Sequence changes in a nanobody against a citrus leucine-rich repeat protein

The starting design was a 126-residue nanobody (VHH), modelled with CDR2 and CDR3 against its target, a leucine-rich repeat-containing N-terminal plant-type domain-containing protein from Citrus unshiu. All structures and shifts in binding were computed, not measured.

Target sequence, possibly a single domain: MSSILDIRLTNNRLSGELPKNICNYLPYLKALFLDKNMLHGKIPSALSKCKQLQQLNLQFNNLSGAIPKEIGNLTMLKGIYLEYNKLHSEIPHEIANLRI

Starting sequence: QVQLQESGGGLVMTGGSLRLSCAVSGRIFDRSLMAWFRQAPGKEREFVSGMSPSGGFTYSADSVKDRFTISRDKTKNTVYLQMNSLKPEDTAVYYCAATKSRGGIFNVGDDNFDYWGQGTQVTVSS

Numbering is sequential along each chain, not by an antibody scheme. In CDR2, Ser52 and Ser54 hydrogen-bonded to target Glu83, Phe57 lay against a largely hydrophobic loop patch, Thr58 paired its backbone with target Ser89 and Ile91, and Tyr59 met the target helix at His93 and Ala96. In CDR3, Ile105 and Val108 made backbone hydrogen bonds to target Ile80 and Ala96, respectively, while Phe106 rested on target Ile91. Salt bridges joined binder Lys65 to target Glu90 and binder Asp111 to target Arg99. This design served as the first baseline.

1. Mutant: G104N; predicted classification: affinity-neutral. Gly104 in CDR3 had only grazed target Ile80, Tyr81 and Glu83. Asparagine settled against target Ile100, but the added contact brought no evident benefit, and glycine was kept.

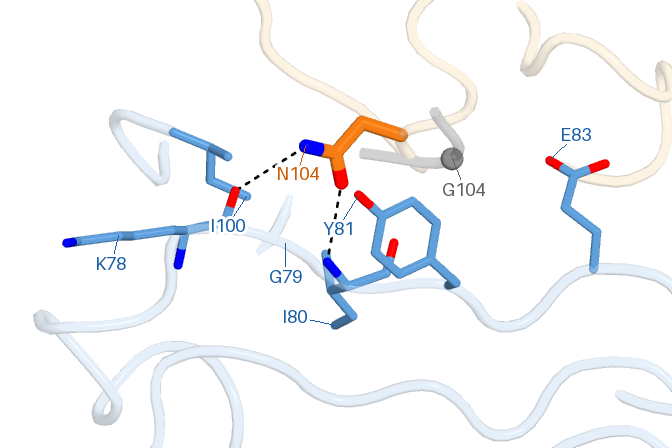
G104N near target Ile80, Tyr81, Glu83 and Ile100, with the old side chain in gray, the new one in orange and target residues in blue. In every panel, a dashed line is a polar contact in that particular model; some don't hold up in repeat predictions, and the text doesn't count them.

2. With G55S, the binder was predicted to hold the target far less firmly. Gly55 in CDR2 had made no lasting target contact, yet the mutant could not be placed reliably. The loop may have needed glycine's small size or its access to unusual backbone angles. The baseline stood.

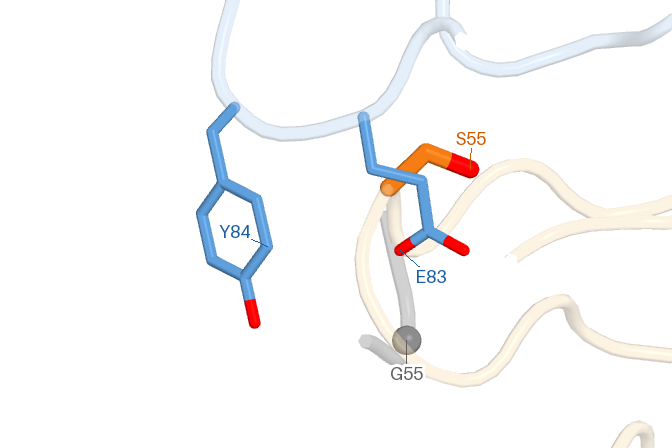
G55S overlaid on the baseline pose, beside target Glu83 and Tyr84.

3. I'd call G55A+G103N+G104R a heavy loser for predicted binding. CDR3 Gly103 and Gly104 had skimmed the target strand around Tyr81, and with them and CDR2 Gly55 replaced, no dependable binding arrangement emerged. Given mutant 2, losing Gly55 might have been enough, though the other changes could have contributed. None was kept.

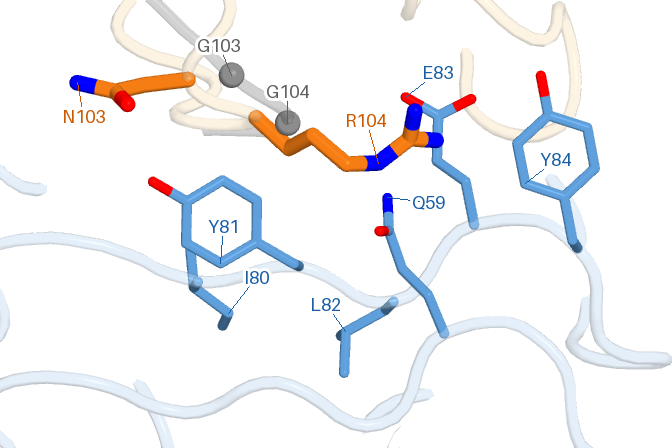
G103N and G104R overlaid on the baseline pose, near target Ile80, Tyr81 and Glu83.

4. For Y59G+F106V+G109E, computed binding was much lower. Binder Tyr59 had hydrogen-bonded to target His93 and leaned on Ala96, Phe106 had met target Ile91, and Gly109 had brushed target Arg99. The mutant's placement was uncertain. Removing two aromatic rings plausibly cost hydrophobic contact, but no single change could be blamed. The baseline stayed.

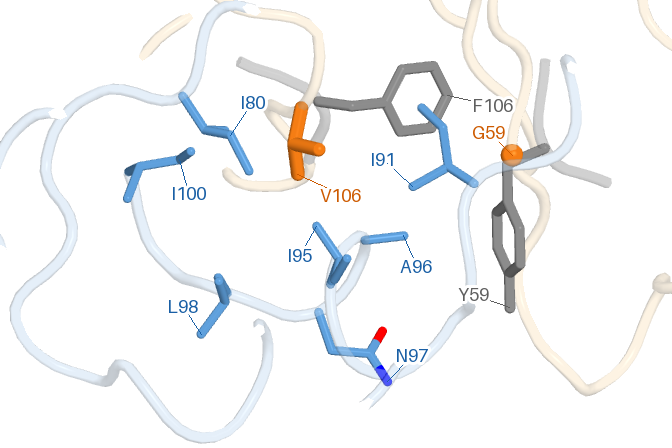
Y59G and F106V with target Ile91, Ile95 and Ala96.

5. Mutant: G104D+I105Y+V108K; predicted classification: strongly affinity-reducing. CDR3 Ile105 and Val108 had combined backbone hydrogen bonds with nonpolar contact at target Ile80 and Ala96. A bulkier ring and two new charges may have suited that surface poorly, although the modelled complex was too uncertain to show how. The set was dropped.

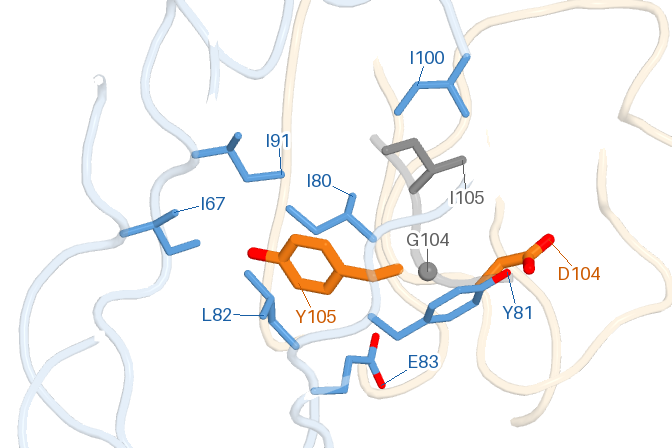
G104D and I105Y among target Ile80, Tyr81, Leu82 and Glu83.

6. With T58D+G104A+N107I, the modelled binder held the target far less firmly. Binder Thr58 had paired with the backbone of target Ser89 and Ile91, and Asn107 had bonded to the backbone of target Leu98. No trustworthy pose remained. Aspartate near target Glu90 might have been repelled, and isoleucine has no polar side-chain group, but neither effect was isolated. The baseline was retained.

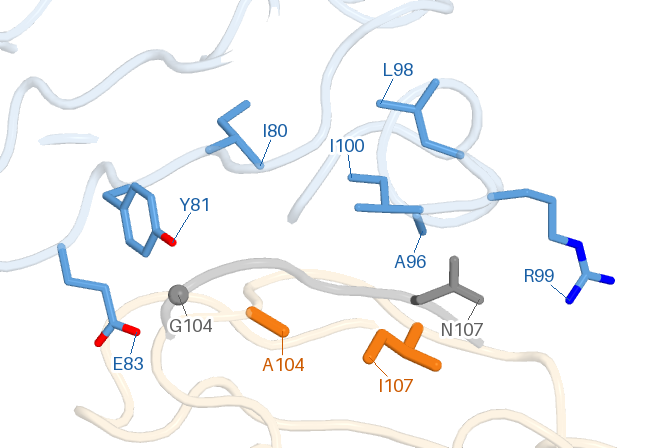
G104A and N107I overlaid on the baseline pose, near target Ile80, Leu98 and Arg99.

7. I'd call T58W a winner for predicted binding. Tryptophan preserved this CDR2 position's backbone pairing with target Ser89 and Ile91, added a hydrogen bond to Ser89, and lay across Ser89 and Glu90. Binder Ile105 also gained contact with target Ile95. The broad indole probably helped by covering loop surface beyond threonine's reach. This mutant became the baseline.

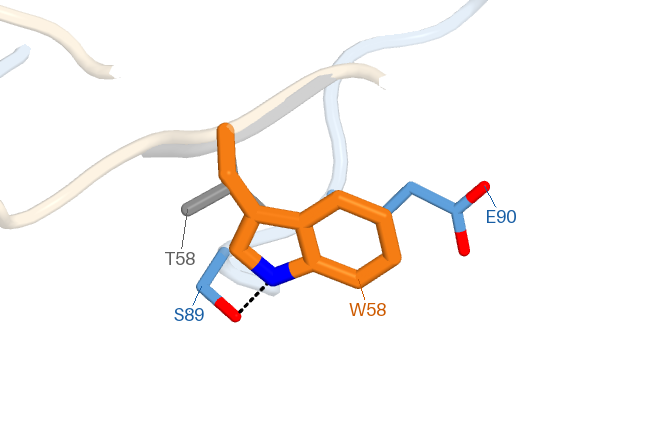
T58W beside target Ser89 and Glu90.

8. For G56S+F57L+F106V+N107S, predicted binding was higher. In CDR2, Ser56 added a hydrogen bond to target Glu83, and Ser52 now nestled against that same glutamate. Leu57 covered less than phenylalanine had, but retained target Leu82, Ser89 and Ile91. In CDR3, Val106 kept target Ile91 while giving up Ala96, and position 107 made only glancing contact before and after.

An extra hydroxyl donor for the carboxylate was a plausible source of the gain, though it was not tested alone. F106V, also present in mutant 4, was evidently tolerable in this company. All four changes were carried forward.

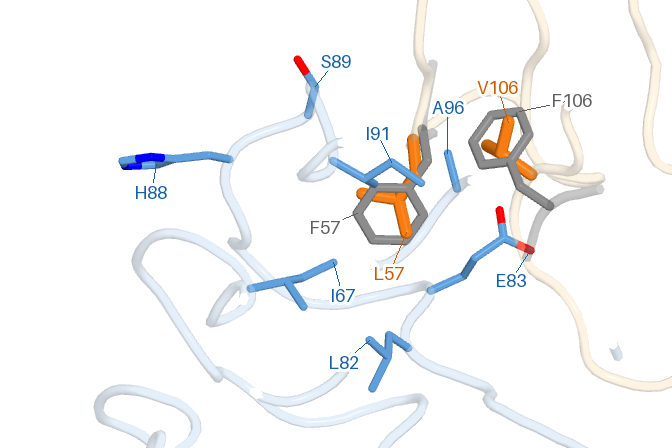
F57L and F106V with target Ile67, Leu82, Ser89, Ile91 and Ala96.

9. Mutant: S52H+W58L+R102D; predicted classification: strongly affinity-reducing. Binder Ser52 had bonded to target Glu83 and Trp58 had covered target Ser89 and Glu90, whereas CDR3 Arg102 had been peripheral. The mutant found no well-defined position. Histidine may have crowded the serine's site, and leucine lacked the indole's breadth and hydrogen-bond donor. The baseline stood.

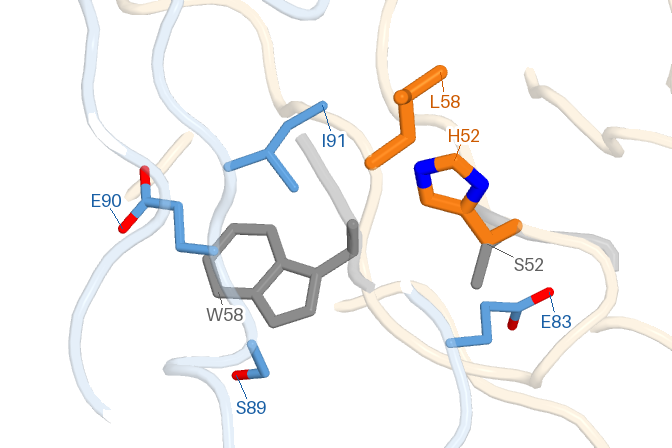
S52H and W58L overlaid on the baseline pose, with target Glu83, Ser89 and Glu90.

10. With S54T+R102K+F113Y, the binder was predicted to hold the target more firmly. Thr54 in CDR2 kept serine's hydrogen bonds to target Glu83 and its contact with Tyr84, and also pressed against Glu83, perhaps through the added methyl group. In CDR3, Lys102 only brushed the target and Tyr113 made no persistent contact. Binder Val108 gained contact with target Arg99, while binder Asp111 lost its salt bridge to it. Credit could not be divided, and all three changes entered the baseline.

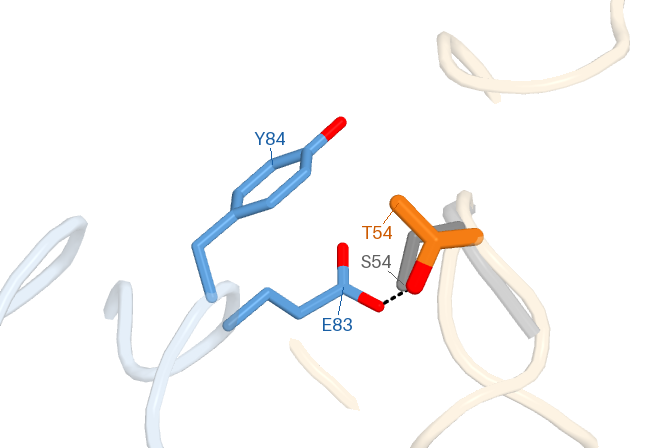
S54T beside target Glu83 and Tyr84.

11. I'd call L33G+S52H+V106K a loser for predicted binding, by a wide margin. CDR1 Leu33 had scarcely reached the target, but binder Ser52 had engaged target Glu83 and binder Val106 had rested on target Ile91. As in the earlier mutant containing S52H, the complex was poorly defined. Crowding at Glu83 or a charge against hydrophobic Ile91 could have been responsible. Nothing was carried forward.

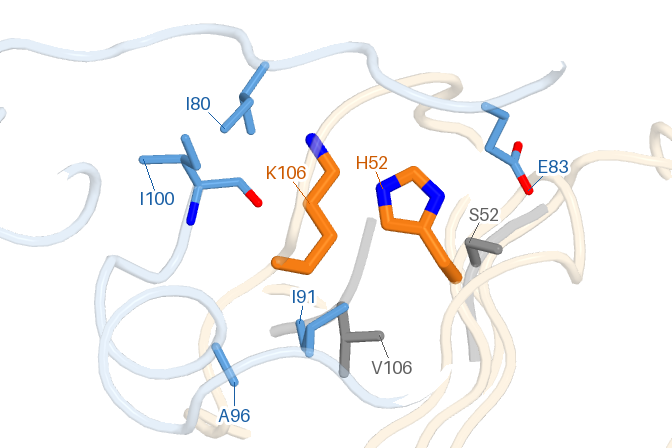
S52H and V106K overlaid on the baseline pose, near target Ile80, Glu83 and Ile91.

12. For W58K+Y59M+S107A, modelled binding was lower. Binder Lys58 kept the backbone pairing but lost tryptophan's additional contacts, and formed no salt bridge with target Glu90. Met59 retained target Ile91 and Ala96 but lost Pro92 and His93, while Ala107 gave up the contact that serine now made with target Arg99. Binder Val108 also lost its backbone bond to target Ala96. Gains at binder Leu57 and Asp62 apparently did not offset these losses, and the baseline stayed.

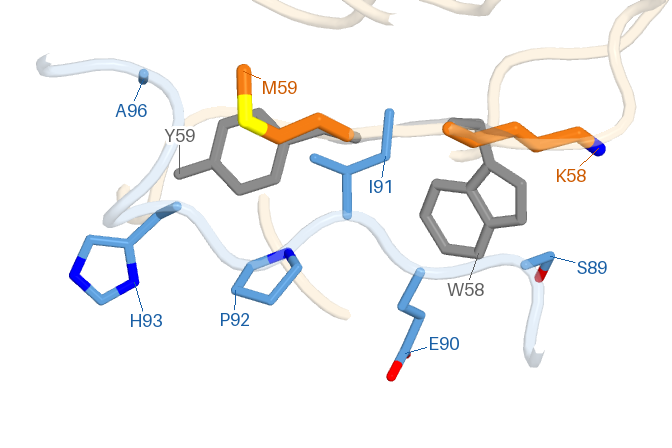
W58K and Y59M along target Ser89, Glu90, Ile91, Pro92, His93 and Ala96.

13. Mutant: G55P+G103R+I105L+S107E; predicted classification: strongly affinity-reducing. Binder Ile105 had fitted among target Ile80, Ile91 and Ile95, with Ser107 against target Arg99. The mutant's contacts could not be read with confidence. Rigid proline at binder position 55 was a reasonable suspect, since every replacement of that glycine had accompanied a large predicted loss. The set was discarded.

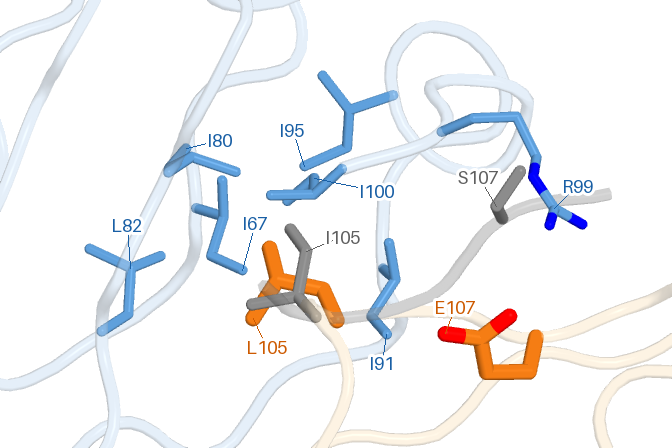
I105L and S107E with target Ile80, Ile91, Ile95 and Arg99.

14. With S32Y+D110E+N112T, the modelled binder held the target more firmly. CDR1 Tyr32 and CDR3 Glu110 made no sustained target contact, and Thr112 only skirted target Arg99 and Ile100. However, unchanged binder Asp30 now lay against target Tyr84 and hydrogen-bonded to it, while approaching the like charge of target Glu83. The changed residues' own contacts did not explain the gain, though an indirect adjustment of CDR1 might. This became the baseline.

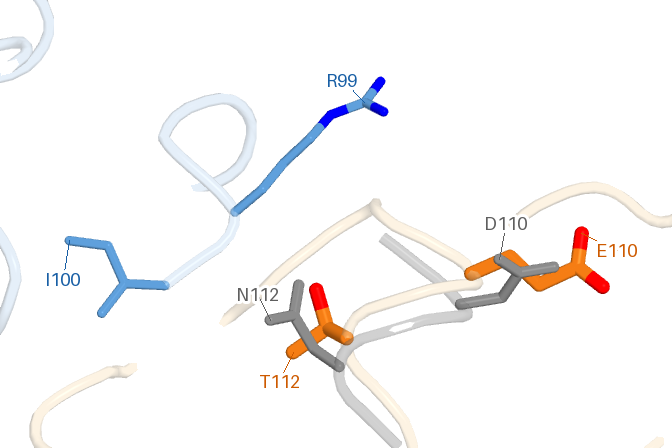
D110E and N112T with target Arg99 and Ile100.

15. I'd call L33I+P53A+T54D a heavy loser for computed binding. Binder Asp54 still touched target Glu83 and Tyr84 and bonded to the Tyr84 backbone, but it traded threonine's hydrogen bonds to Glu83 for a close pairing of negative charges. Binder Asp30 also lost its hold on Tyr84, while Lys102 and Thr112 gained contacts with target Tyr81 and Arg99. Binder positions 33 and 53 had little direct contact either way, making T54D the likeliest cause, though unproven. The baseline was kept.

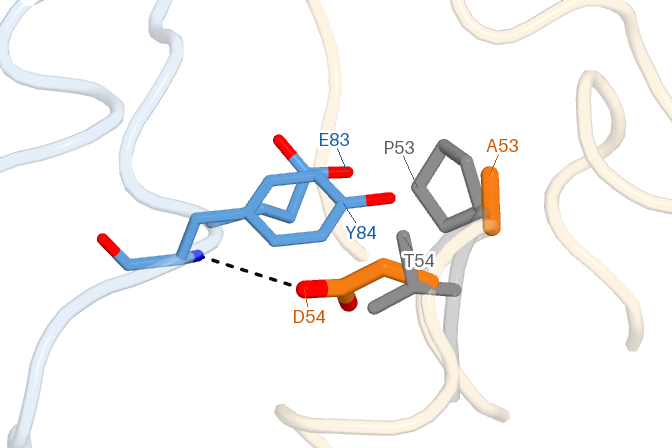
P53A and T54D beside target Glu83 and Tyr84.

16. For I105Q+S107H+V108S+T112Y, predicted binding was lower. Each new CDR3 residue added hydrogen bonding: Gln105 to the backbone of target Ile80 and Leu82, His107 to that of Leu98, Tyr112 to that of Ile100, and Ser108 to target Asn97. Yet position 105 left target Ile91 and Ile95, and position 108 kept its backbone bond but lost its snug fit against target Ala96, Asn97 and Arg99. Polar groups must shed water to bond at an interface, so the new bonds probably repaid less than the lost packing had provided. The changes were not kept.

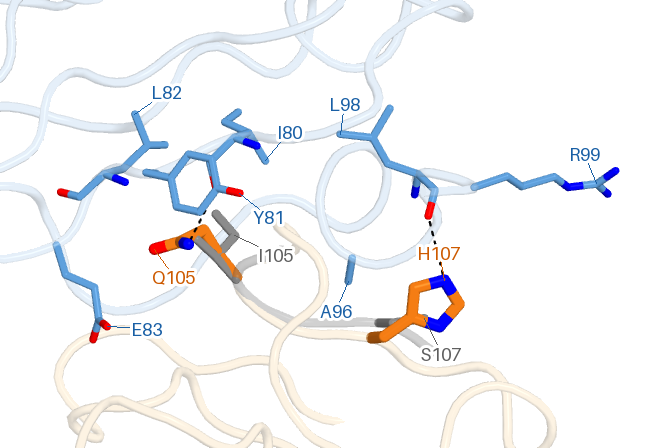
I105Q and S107H with target Ile80, Tyr81, Leu82, Leu98 and Arg99.

The best design overall was mutant 14, which combined T58W, G56S+F57L+F106V+N107S, S54T+R102K+F113Y and S32Y+D110E+N112T. It was predicted to bind far better than the start, and its interface was modelled with confidence.

Final sequence: QVQLQESGGGLVMTGGSLRLSCAVSGRIFDRYLMAWFRQAPGKEREFVSGMSPTGSLWYSADSVKDRFTISRDKTKNTVYLQMNSLKPEDTAVYYCAATKSKGGIVSVGEDTYDYWGQGTQVTVSS

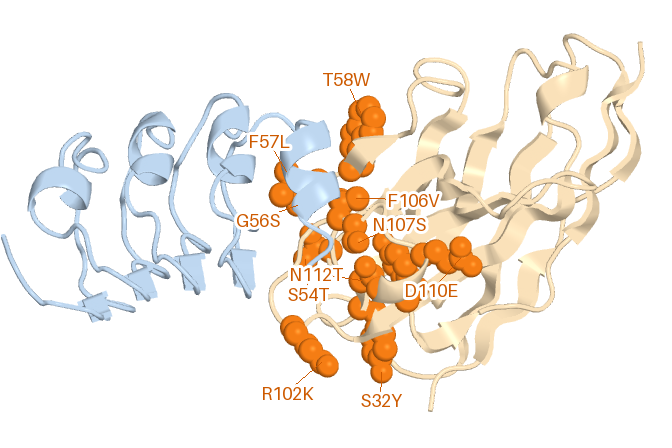
The whole final complex, with the target in pale blue, the binder in pale orange and side chains that differ from the start as orange spheres.

Around target Glu83, the predictions favored small hydroxyl-bearing side chains in CDR2: Ser52, Thr54 and Ser56, with CDR1 Asp30 meeting the adjacent target Tyr84. Along target Ser89 to Ala96, they favored backbone pairing and aromatic cover from binder Trp58 and Tyr59. Only T58W improved the design as a lone change, so the other preferences were inferred from combinations.

The target's nonpolar surface, including Ile80, Ile91, Ile95 and Ala96, was best matched by aliphatic residues at binder Leu57, Ile105, Val106 and Val108. Framework Lys65 kept its salt bridge to target Glu90, whereas the bridge to target Arg99 appeared dispensable. On the binder, the predictions argued against replacing Gly55, adding bulk at 52, placing an acid at 54, removing the rings at 58 and 59, or trading the hydrophobic side chains at 105, 106 and 108 for polar or charged ones.